Q: The target is methylated-DNA--[protein]-cysteine S-methyltransferase, a bacterial protein, and the binder is a nanobody. Each is numbered sequentially along its chain as given here.
Target sequence: MRLTASAHGLMRAEFCDEPREADGECIETKLLQQARKELTEYYAGLRTHFEIPLDLRGTEFQLEVWRELQLIPFGTTTTYGEIAKRLMIDNGARAVGVANGMNPVAVVVPCHRVVGQKNQITGYAGGIDRKTWLLKHECSTLV
Starting binder, the first running best: EVQLVESGGGLVQAGGSLRLSCVASGITVSTASLAWYRQPPGNERDWVATINPYQIVYADSVKGRFTVSRDNAKNTLYLQMNSLEPEDTATYYCWDHFNRIWGQGTLVTVSS

In silico complex, binder last:
Amino acid sequence: MRLTASAHGLMRAEFCDEPREADGECIETKLLQQARKELTEYYAGLRTHFEIPLDLRGTEFQLEVWRELQLIPFGTTTTYGEIAKRLMIDNGARAVGVANGMNPVAVVVPCHRVVGQKNQITGYAGGIDRKTWLLKHECSTLV
Amino acid sequence: EVQLVESGGGLVQAGGSLRLSCVASGITVSTASLAWYRQPPGNERDWVATINPYQIVYADSVKGRFTVSRDNAKNTLYLQMNSLEPEDTATYYCWDHFNRIWGQGTLVTVSS
């Protein structure tokens, strides 16, 4: 994964396997080290909760959606409609889905835990196969 | 039925190299979530490395010295161990995370 951090927290986590451009090594190296450690532990099935601070930037609506995503427990799912209901937005499932897809910090902000009605996997920025894998990984970790 | 069979363990001198194999049946290695663990004498199993279609991750204690790879045609997982130290002495196990299945293990002894 490609990681980008500020002095305040992790800003991006992307599924590309491209060469990383170093963040400001003197200031943000510790944040990137923590993020890499926690993601390593997550993929190993040794971590269910992230402690790395985040520096999320977006519209007010995007930030509200991304905060709701962070409340979804490891190994569980919710629906786009349920999030819209919590945000008190009538018929807001589509708008939530758009904001969910624009999540800058994959895995750590768990947009993969949002599914359609009857647990249908209908989309994911990293691809549907990857979303299916992440959900199976989390279920397998808890058992 | 899922089965994992490790091999390639043995006695090696410190600084040496060894390659472990884990032959899988009942699963497809290319799509699985597989890991290497090791159990030092008298201790609990420790995580060594994990490989899945999207990520390869290593414990800090082995990073840079150990390499995990797959041969999809042989349905086999490998652990290449270089720059071996006496602290690497353990029984090494292959683990299938999705089916929660262990192999039987292969003993690696690193002499000083």
No experimental measurements enter into this; structures and binding effects alike are computational predictions. The first mutant has phenylalanine in place of Tyr54, in CDR2. Will that mutation let the binder engage the target more strongly?

A: No, less strongly, by prediction. In the starting design, Tyr54 lies against the target's Arg130 and Trp133. The mutant has no reliably modelled pose, so its new contacts can't be read. Phenylalanine keeps the ring and loses only the hydroxyl, and the contacts don't explain why that should cost anything. The starting design remains the running best.

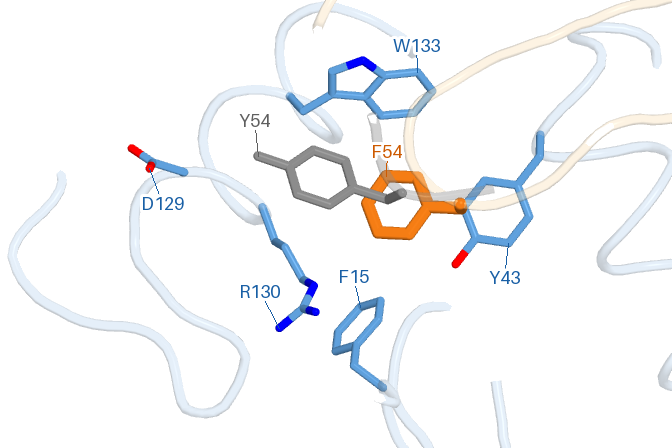
Phenylalanine (orange) in place of the binder's Tyr54 (gray), with target residues including Tyr43, Arg130 and Trp133 in blue. Throughout, dashed lines are the polar contacts of just the one model drawn; some don't hold up in repeat predictions, and the text doesn't count them.

Q: My supervisor wants the next one checked: leucine in place of the same Tyr54. Is that mutant a better binder than the running best?

A: No, the two are predicted to be on par. Leu54 still rests on the target's Arg130 and Trp133, and in the model it also reaches Tyr43 and Leu134. Leucine is greasy enough to suit such a surface, so the extra contacts may simply offset the loss of the aromatic ring. With no gain, the starting design stays in place.

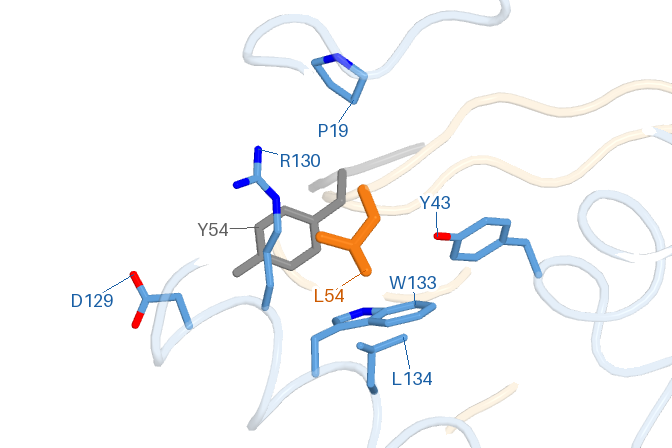
Leucine in place of the binder's Tyr54, near the target's Tyr43, Arg130, Trp133 and Leu134.

Q: Now a triple mutant of the starting design: aspartate in place of Ser33 in CDR1, arginine in place of Tyr54, and valine in place of Arg100 in CDR3. Is it likely to be harmful to binding?

A: Yes, likely harmful, and the predicted drop is large. Before the change, Ser33 only grazes the target's Trp133, Tyr54 covers Arg130 and Trp133, and the side chain of Arg100 hydrogen-bonds to the backbone of Ser140 and Val143. None of the replacements can be placed dependably. One plausible factor is that Arg54 brings a positive charge close to the target's own Arg130, but the three mutations came together and the blame can't be divided. The running best is unchanged.

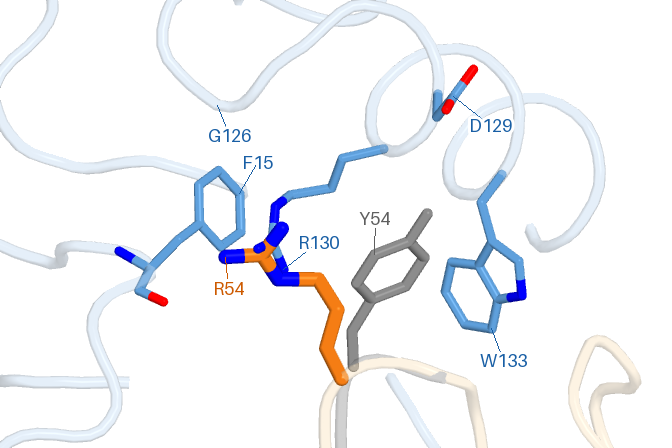
Arginine in place of the binder's Tyr54, laid onto the earlier design's pose, with the target's Arg130 and Trp133 among the residues drawn.

Q: Back to a single mutation on the starting design: glutamine in place of Tyr54. Is this variant an improvement over the running best for binding the target?

A: No, it's a large step backward in the predictions. Tyr54 sits on the target's Arg130 and Trp133, while Gln54 has no trustworthy modelled position. Glutamine is polar and has no ring, so it probably makes a poorer partner for Trp133. The starting design is kept.

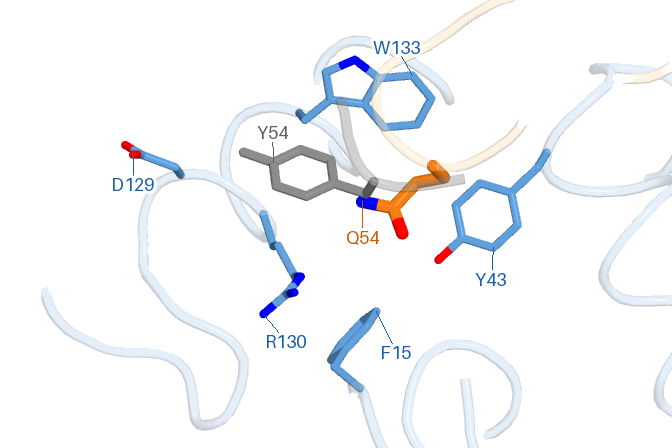
Glutamine in place of the binder's Tyr54, with the target's Tyr43, Arg130 and Trp133 among the residues drawn.

Q: What about leucine in place of Arg100, on its own? Will it let the binder engage the target more strongly?

A: No, less strongly, according to the model. The side chain of Arg100 hydrogen-bonds to the backbone of the target's Ser140 and Val143 and also lies against Val143. Leucine has no polar group with which to replace those hydrogen bonds, which probably accounts for at least part of the loss, though the mutant's own pose is uncertain. The starting design still leads.

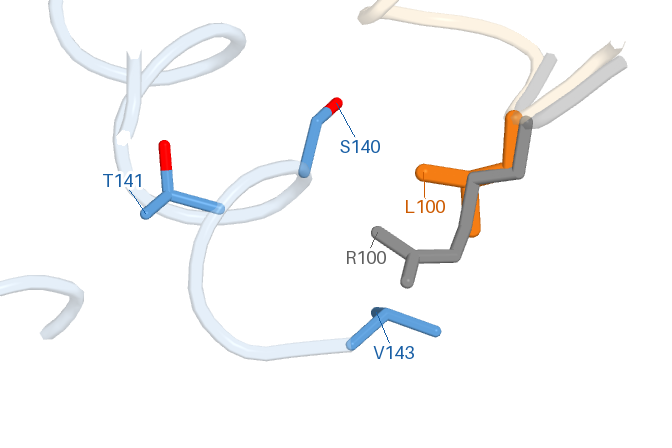
Leucine in place of the binder's Arg100, near the target's Ser140, Thr141 and Val143.

Q: The next question from my supervisor concerns tryptophan in place of Asn52, in CDR2. Is that mutant a better binder than the running best?

A: No, it's predicted to be a much poorer binder. Asn52 is a modest side chain resting on the target's Trp133. Tryptophan is far larger, and the likely problem is that this spot has no room for it; with no dependable pose, that stays an inference. The starting design holds its place.

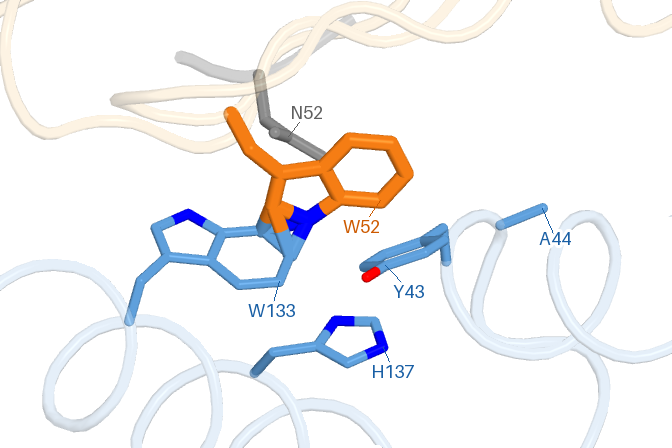
Tryptophan in place of the binder's Asn52, near the target's Tyr43, Ala44, Trp133 and His137.

Q: Another triple mutant of the starting design: leucine in place of Pro53, phenylalanine in place of Tyr54, and lysine in place of His97 in CDR3. Is it likely to be harmful to binding?

A: No, likely beneficial: it is predicted to bind better and becomes the new running best. Pro53 hardly met the target, whereas Leu53 lies on Arg130 and Trp133. Phe54 spreads over Phe15, Tyr43, Arg130, Trp133 and Leu134. Lys97 keeps a side-chain hydrogen bond to the backbone of His137 and adds ones to the side chains of His137 and Thr141.

The whole pose also shifts. Ala32 gains a backbone hydrogen bond to Trp133, and the side chains of Asn52 and Gln55 now reach the backbone of Tyr43 and Thr40, while the binder's Trp47 gives up its contacts with Thr40, Ala44 and Leu46. Phenylalanine at 54 was predicted to be worse by itself, so its value seems to depend on its surroundings. The gain belongs to the set, not to any one member.

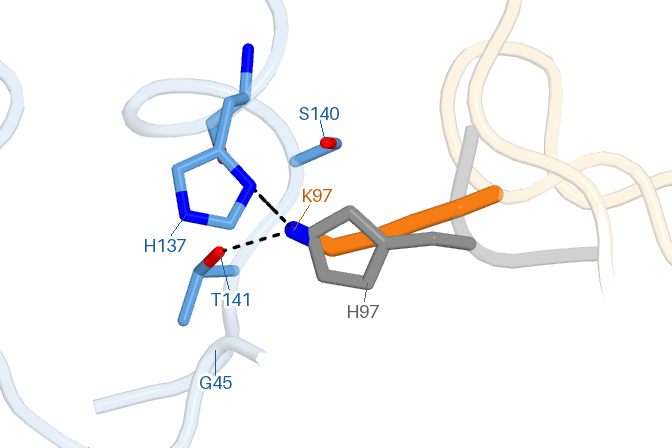
Lysine in place of the binder's His97, near the target's Gly45, His137, Ser140 and Thr141.

Q: Starting from that new running best, take valine in place of Thr31, valine in place of Leu53, and tryptophan in place of Phe54. Is this variant an improvement for binding the target?

A: No, it's a large predicted step backward. Val53 keeps Trp133 but loses Arg130, and Trp54 keeps most of its neighbours but loses Leu134. Val31 picks up a backbone hydrogen bond to Trp133 just as Ala32 loses its own, and Ser33 comes away from Trp133. Lys97 does gain a hydrogen bond to Ser140. Valine's smaller size may explain the thinner cover at 53, but these contact changes look modest beside the size of the drop. The previous triple mutant remains the running best.

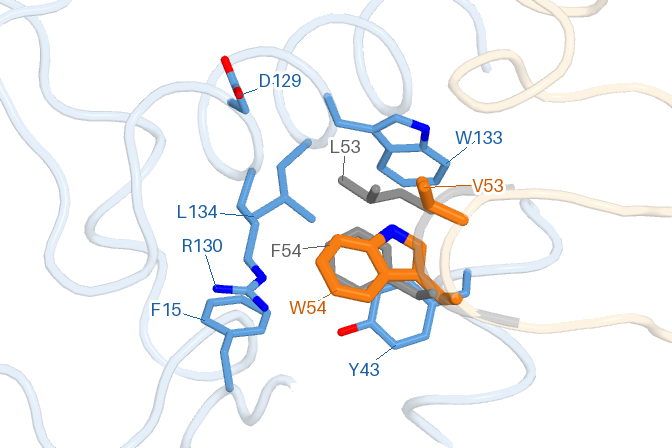
Valine in place of the binder's Leu53 and tryptophan in place of Phe54, with the target's Phe15, Tyr43, Arg130, Trp133 and Leu134 among the residues drawn.

Q: On the same running best, will phenylalanine in place of Ser33 let the binder engage the target more strongly?

A: Yes, more strongly, by prediction, and it is carried forward. Ser33 touched only Trp133; Phe33 covers Ala44, Trp133 and His137. A large aromatic side chain plausibly suits this patch better than a small polar one. Thr31 also gains a backbone hydrogen bond to Trp133, and Lys97 gains one to Ser140. Because this mutation came alone, the predicted gain can be credited to it.

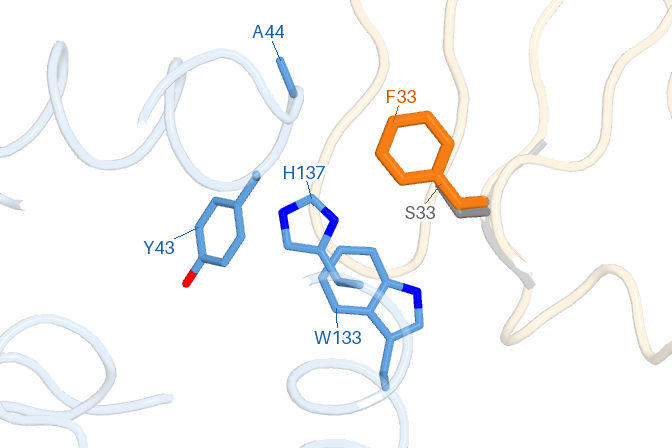
Phenylalanine in place of the binder's Ser33, near the target's Tyr43, Ala44, Trp133 and His137.

Q: My supervisor's next variant builds on the Phe33 design: proline in place of Ala32, isoleucine in place of Phe54, and leucine in place of Arg100. Is it a better binder than the running best?

A: No, it's predicted to be a far poorer binder. At stake are Ala32's backbone hydrogen bond to Trp133 and Phe54's broad contact with Phe15, Tyr43, Arg130, Trp133 and Leu134. Arg100 matters less by contact here, since in the shifted pose it only brushes Ser140 and Leu142. Isoleucine is smaller than phenylalanine and has no ring, which may hurt, but the mutant's pose is unreliable and the three effects can't be separated. The Phe33 design stays.

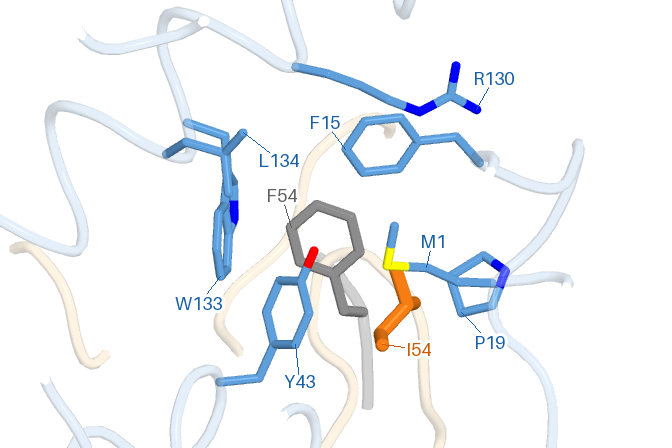
Isoleucine in place of the binder's Phe54, with the target's Phe15, Tyr43, Arg130, Trp133 and Leu134 among the residues drawn.

Q: Still on the Phe33 design, consider valine in place of Phe33, arginine in place of Leu53, and methionine in place of Phe98 in CDR3. Is this likely to be harmful to binding?

A: Yes, likely very harmful. Phe33 covers Ala44, Trp133 and His137; Leu53 lies on Arg130 and Trp133; Phe98 rests on Trp133, Lys136 and His137. Two aromatic side chains vanish at once, and that is a reasonable suspect, but no dependable pose shows what replaces them and no single mutation can be blamed. The running best is unchanged.

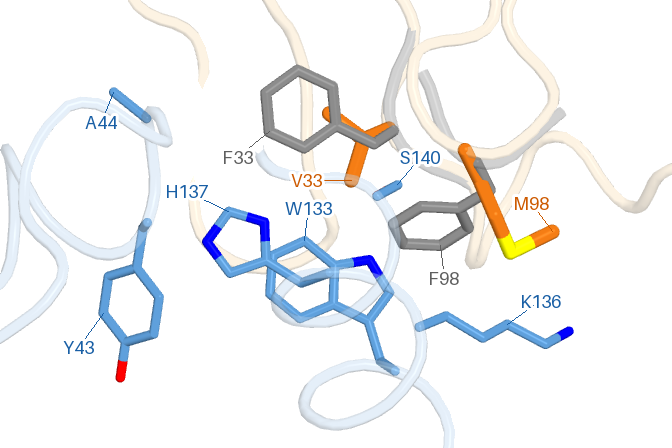
Valine in place of the binder's Phe33 and methionine in place of Phe98, laid onto the earlier design's pose, with the target's Ala44, Trp133, Lys136 and His137 among the residues drawn.

Q: Next, leucine in place of Val57, at the end of the CDR2 contact region. Is this variant an improvement over the running best for binding the target?

A: Yes, a predicted improvement, and it becomes the new running best. Val57 had no lasting contact with the target in this pose, and Leu57 makes only a light one with Thr40 and Ala44. Leucine's slightly greater length may help it get there, but so faint a contact explains little of the gain.

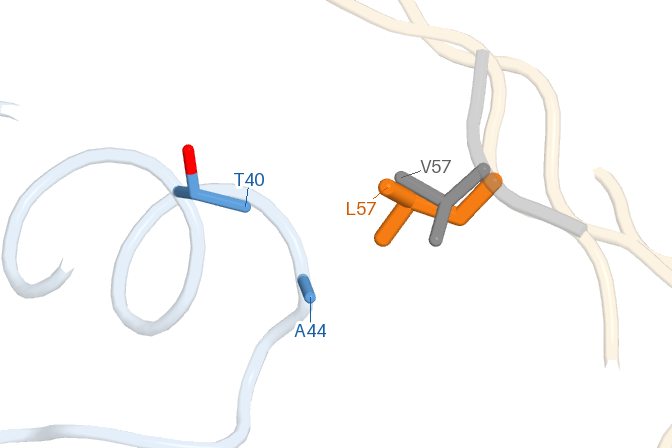
Leucine in place of the binder's Val57, near the target's Thr40 and Ala44.

Q: With Leu57 in place, take aspartate in place of Thr31, proline in place of Leu53, and tyrosine in place of Lys97. Will this mutant engage the target more strongly?

A: No, much less strongly, the predictions say. Thr31 offers a backbone hydrogen bond to Trp133, Leu53 covers Arg130 and Trp133, and the Lys97 side chain hydrogen-bonds to the backbone of His137 and to the side chains of His137, Ser140 and Thr141. Tyrosine lacks lysine's flexible, charged end and may not rebuild that network. The pose is unclear, though, and the mutations are not isolated. The Leu57 design is kept.

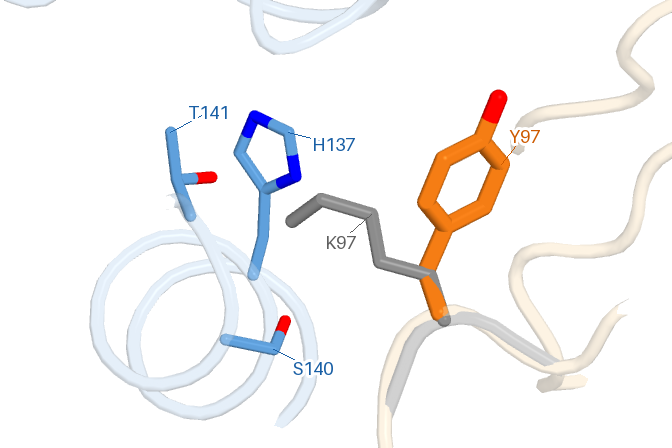
Tyrosine in place of the binder's Lys97, laid onto the earlier design's pose, near the target's His137, Ser140 and Thr141.

Q: My supervisor also asks about lysine in place of Phe54 alone. Is it a better binder than the running best?

A: No, it's predicted to be a much poorer one. Phe54 touches Phe15, Tyr43, Arg130 and Trp133; Lys54 keeps only Tyr43, and neighbouring Leu53 loses Arg130. A positive charge is probably unwelcome near the target's Arg130. The Leu57 design still leads.

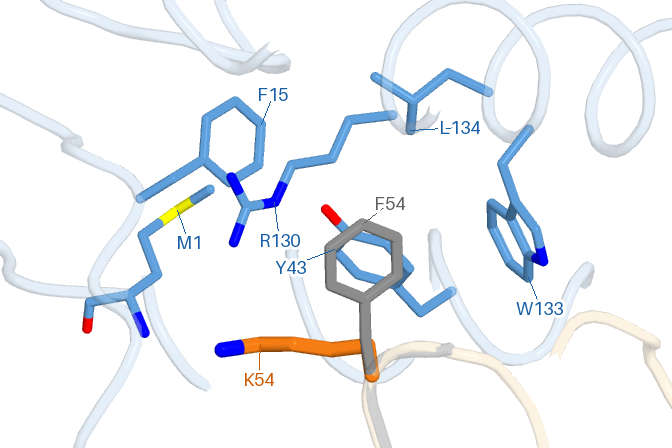
Lysine in place of the binder's Phe54, with the target's Phe15, Tyr43, Arg130 and Trp133 among the residues drawn.

Q: Then leucine in place of Phe54, also alone. Is it likely to be harmful to binding?

A: Yes, likely very harmful. Leu54 also holds on to Tyr43 only, giving up Phe15, Arg130 and Trp133, and Gln55 no longer lies against Thr40. In the starting design's pose, leucine here was predicted to match tyrosine; in the shifted pose, the smaller, ringless side chain apparently can't do phenylalanine's job. The running best stands.

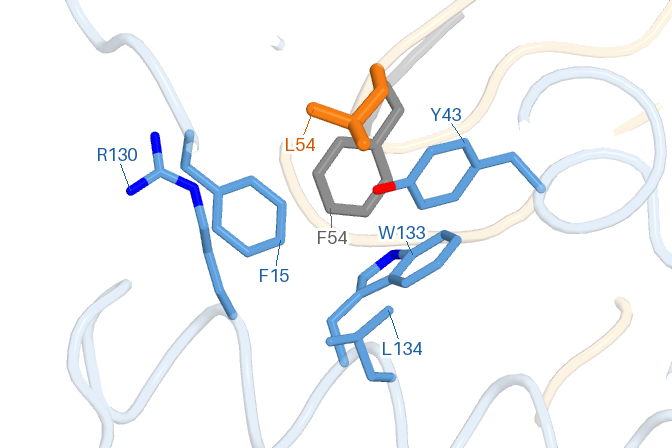
Leucine in place of the binder's Phe54, near the target's Phe15, Tyr43, Arg130, Trp133 and Leu134.

Q: Now lysine in place of Thr31, glycine in place of Lys97, and glycine in place of Phe98. Is this variant an improvement over the running best?

A: No, it's a large predicted step backward. Glycine has no side chain, so Lys97's hydrogen bonds to His137, Ser140 and Thr141 and Phe98's cover over Trp133, Lys136 and His137 must go. That probably matters most, although the trio was never split and the pose is uncertain. The Leu57 design remains.

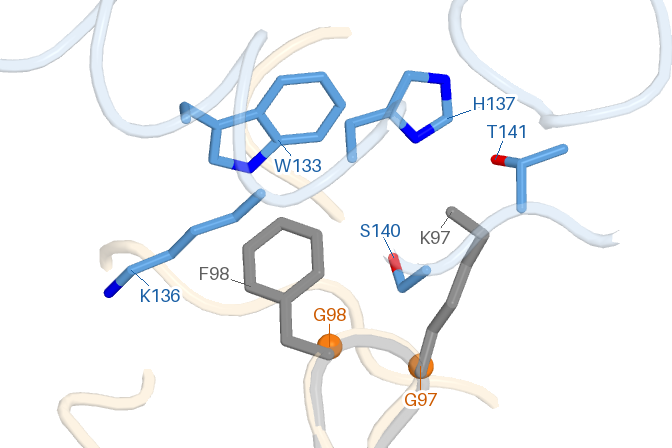
Glycine in place of the binder's Lys97 and Phe98, laid onto the earlier design's pose, near the target's Trp133, Lys136, His137, Ser140 and Thr141.

Q: Will lysine in place of Leu53, by itself, let the binder engage the target more strongly?

A: No, far less strongly, as modelled. Leu53 lies on Arg130 and Trp133, while Lys53 merely skims Trp133. Leu57 gains contact with Thr40, but this evidently doesn't compensate. As at position 54, a positive charge near Arg130 is a likely handicap. Leu53 is retained.

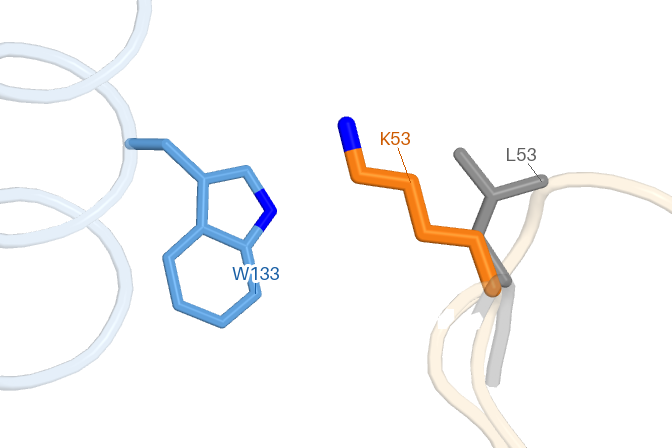
Lysine in place of the binder's Leu53, with the old binder laid onto the new pose, near the target's Trp133.

Q: One more for my supervisor: arginine in place of Ala32, serine in place of Asn52, and arginine in place of Leu53. Is that mutant a better binder than the running best?

A: No, a much poorer one by prediction. Ala32 now has only slight contact with Trp133, but Asn52's side chain hydrogen-bonds to the backbone of Tyr43 and rests on Trp133, and Leu53 covers Arg130 and Trp133. Arg53 would again set positive charge near Arg130, a probable cost, though the three mutations can't be told apart and the pose is unreliable. The Leu57 design is still the running best.

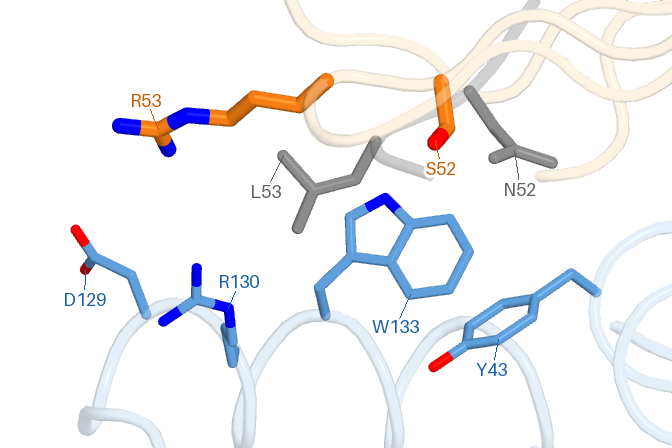
Serine in place of the binder's Asn52 and arginine in place of Leu53, near the target's Tyr43, Asp129, Arg130 and Trp133.

Q: Which design is the overall best, then, and how does it compare with the start?

A: It is the Leu57 design, predicted to bind far better than the starting binder. It carries Phe33, Leu53, Phe54, Leu57 and Lys97.
Final binder: EVQLVESGGGLVQAGGSLRLSCVASGITVSTAFLAWYRQPPGNERDWVATINLFQILYADSVKGRFTVSRDNAKNTLYLQMNSLEPEDTATYYCWDKFNRIWGQGTLVTVSS

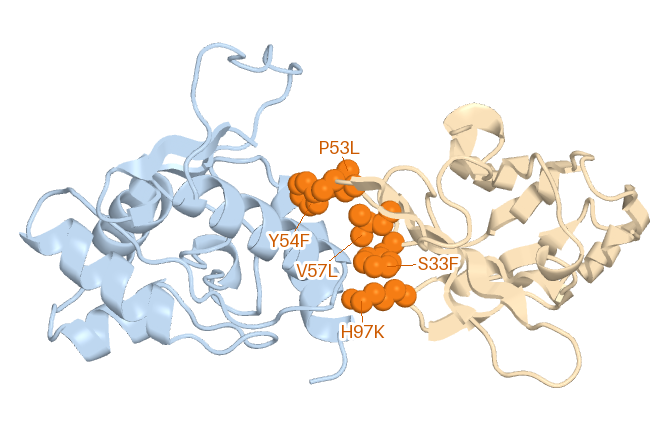
The whole final complex, with the target in pale blue, the binder in pale orange, and the side chains that differ from the start as orange spheres.

Q: What does this target want from a binder?

A: The predictions favor a greasy, largely aromatic surface around the target's Trp133, flanked by well-placed hydrogen bonds. At binder position 33, phenylalanine beats serine. Position 53 favors leucine: lysine alone fares far worse, and valine, proline and arginine appear only in combinations that fail. Position 54 depends on the pose. In the final one it favors phenylalanine over leucine or lysine, yet in the original pose phenylalanine alone was worse than tyrosine. Phe98 also covers Trp133, but it was changed only alongside other residues, so its own weight is unknown.

For polar contacts, Lys97 serves the stretch from His137 to Thr141, though it arrived with two other mutations. Asn52 and Gln55 reach the backbone of Tyr43 and Thr40; tryptophan at 52 was far worse in the original pose, and Gln55 was never varied. Thr31 contributes through its backbone. Leucine at 57 helps for reasons the contacts barely show. Arg100 mattered in the original pose but has little contact in the later one.

What to avoid, the predictions suggest, is positive charge at 53 or 54, beside the target's Arg130, and small or ringless replacements for Phe54 once the pose has shifted. A mutation's value can change with the pose, so it is worth judging again after each shift.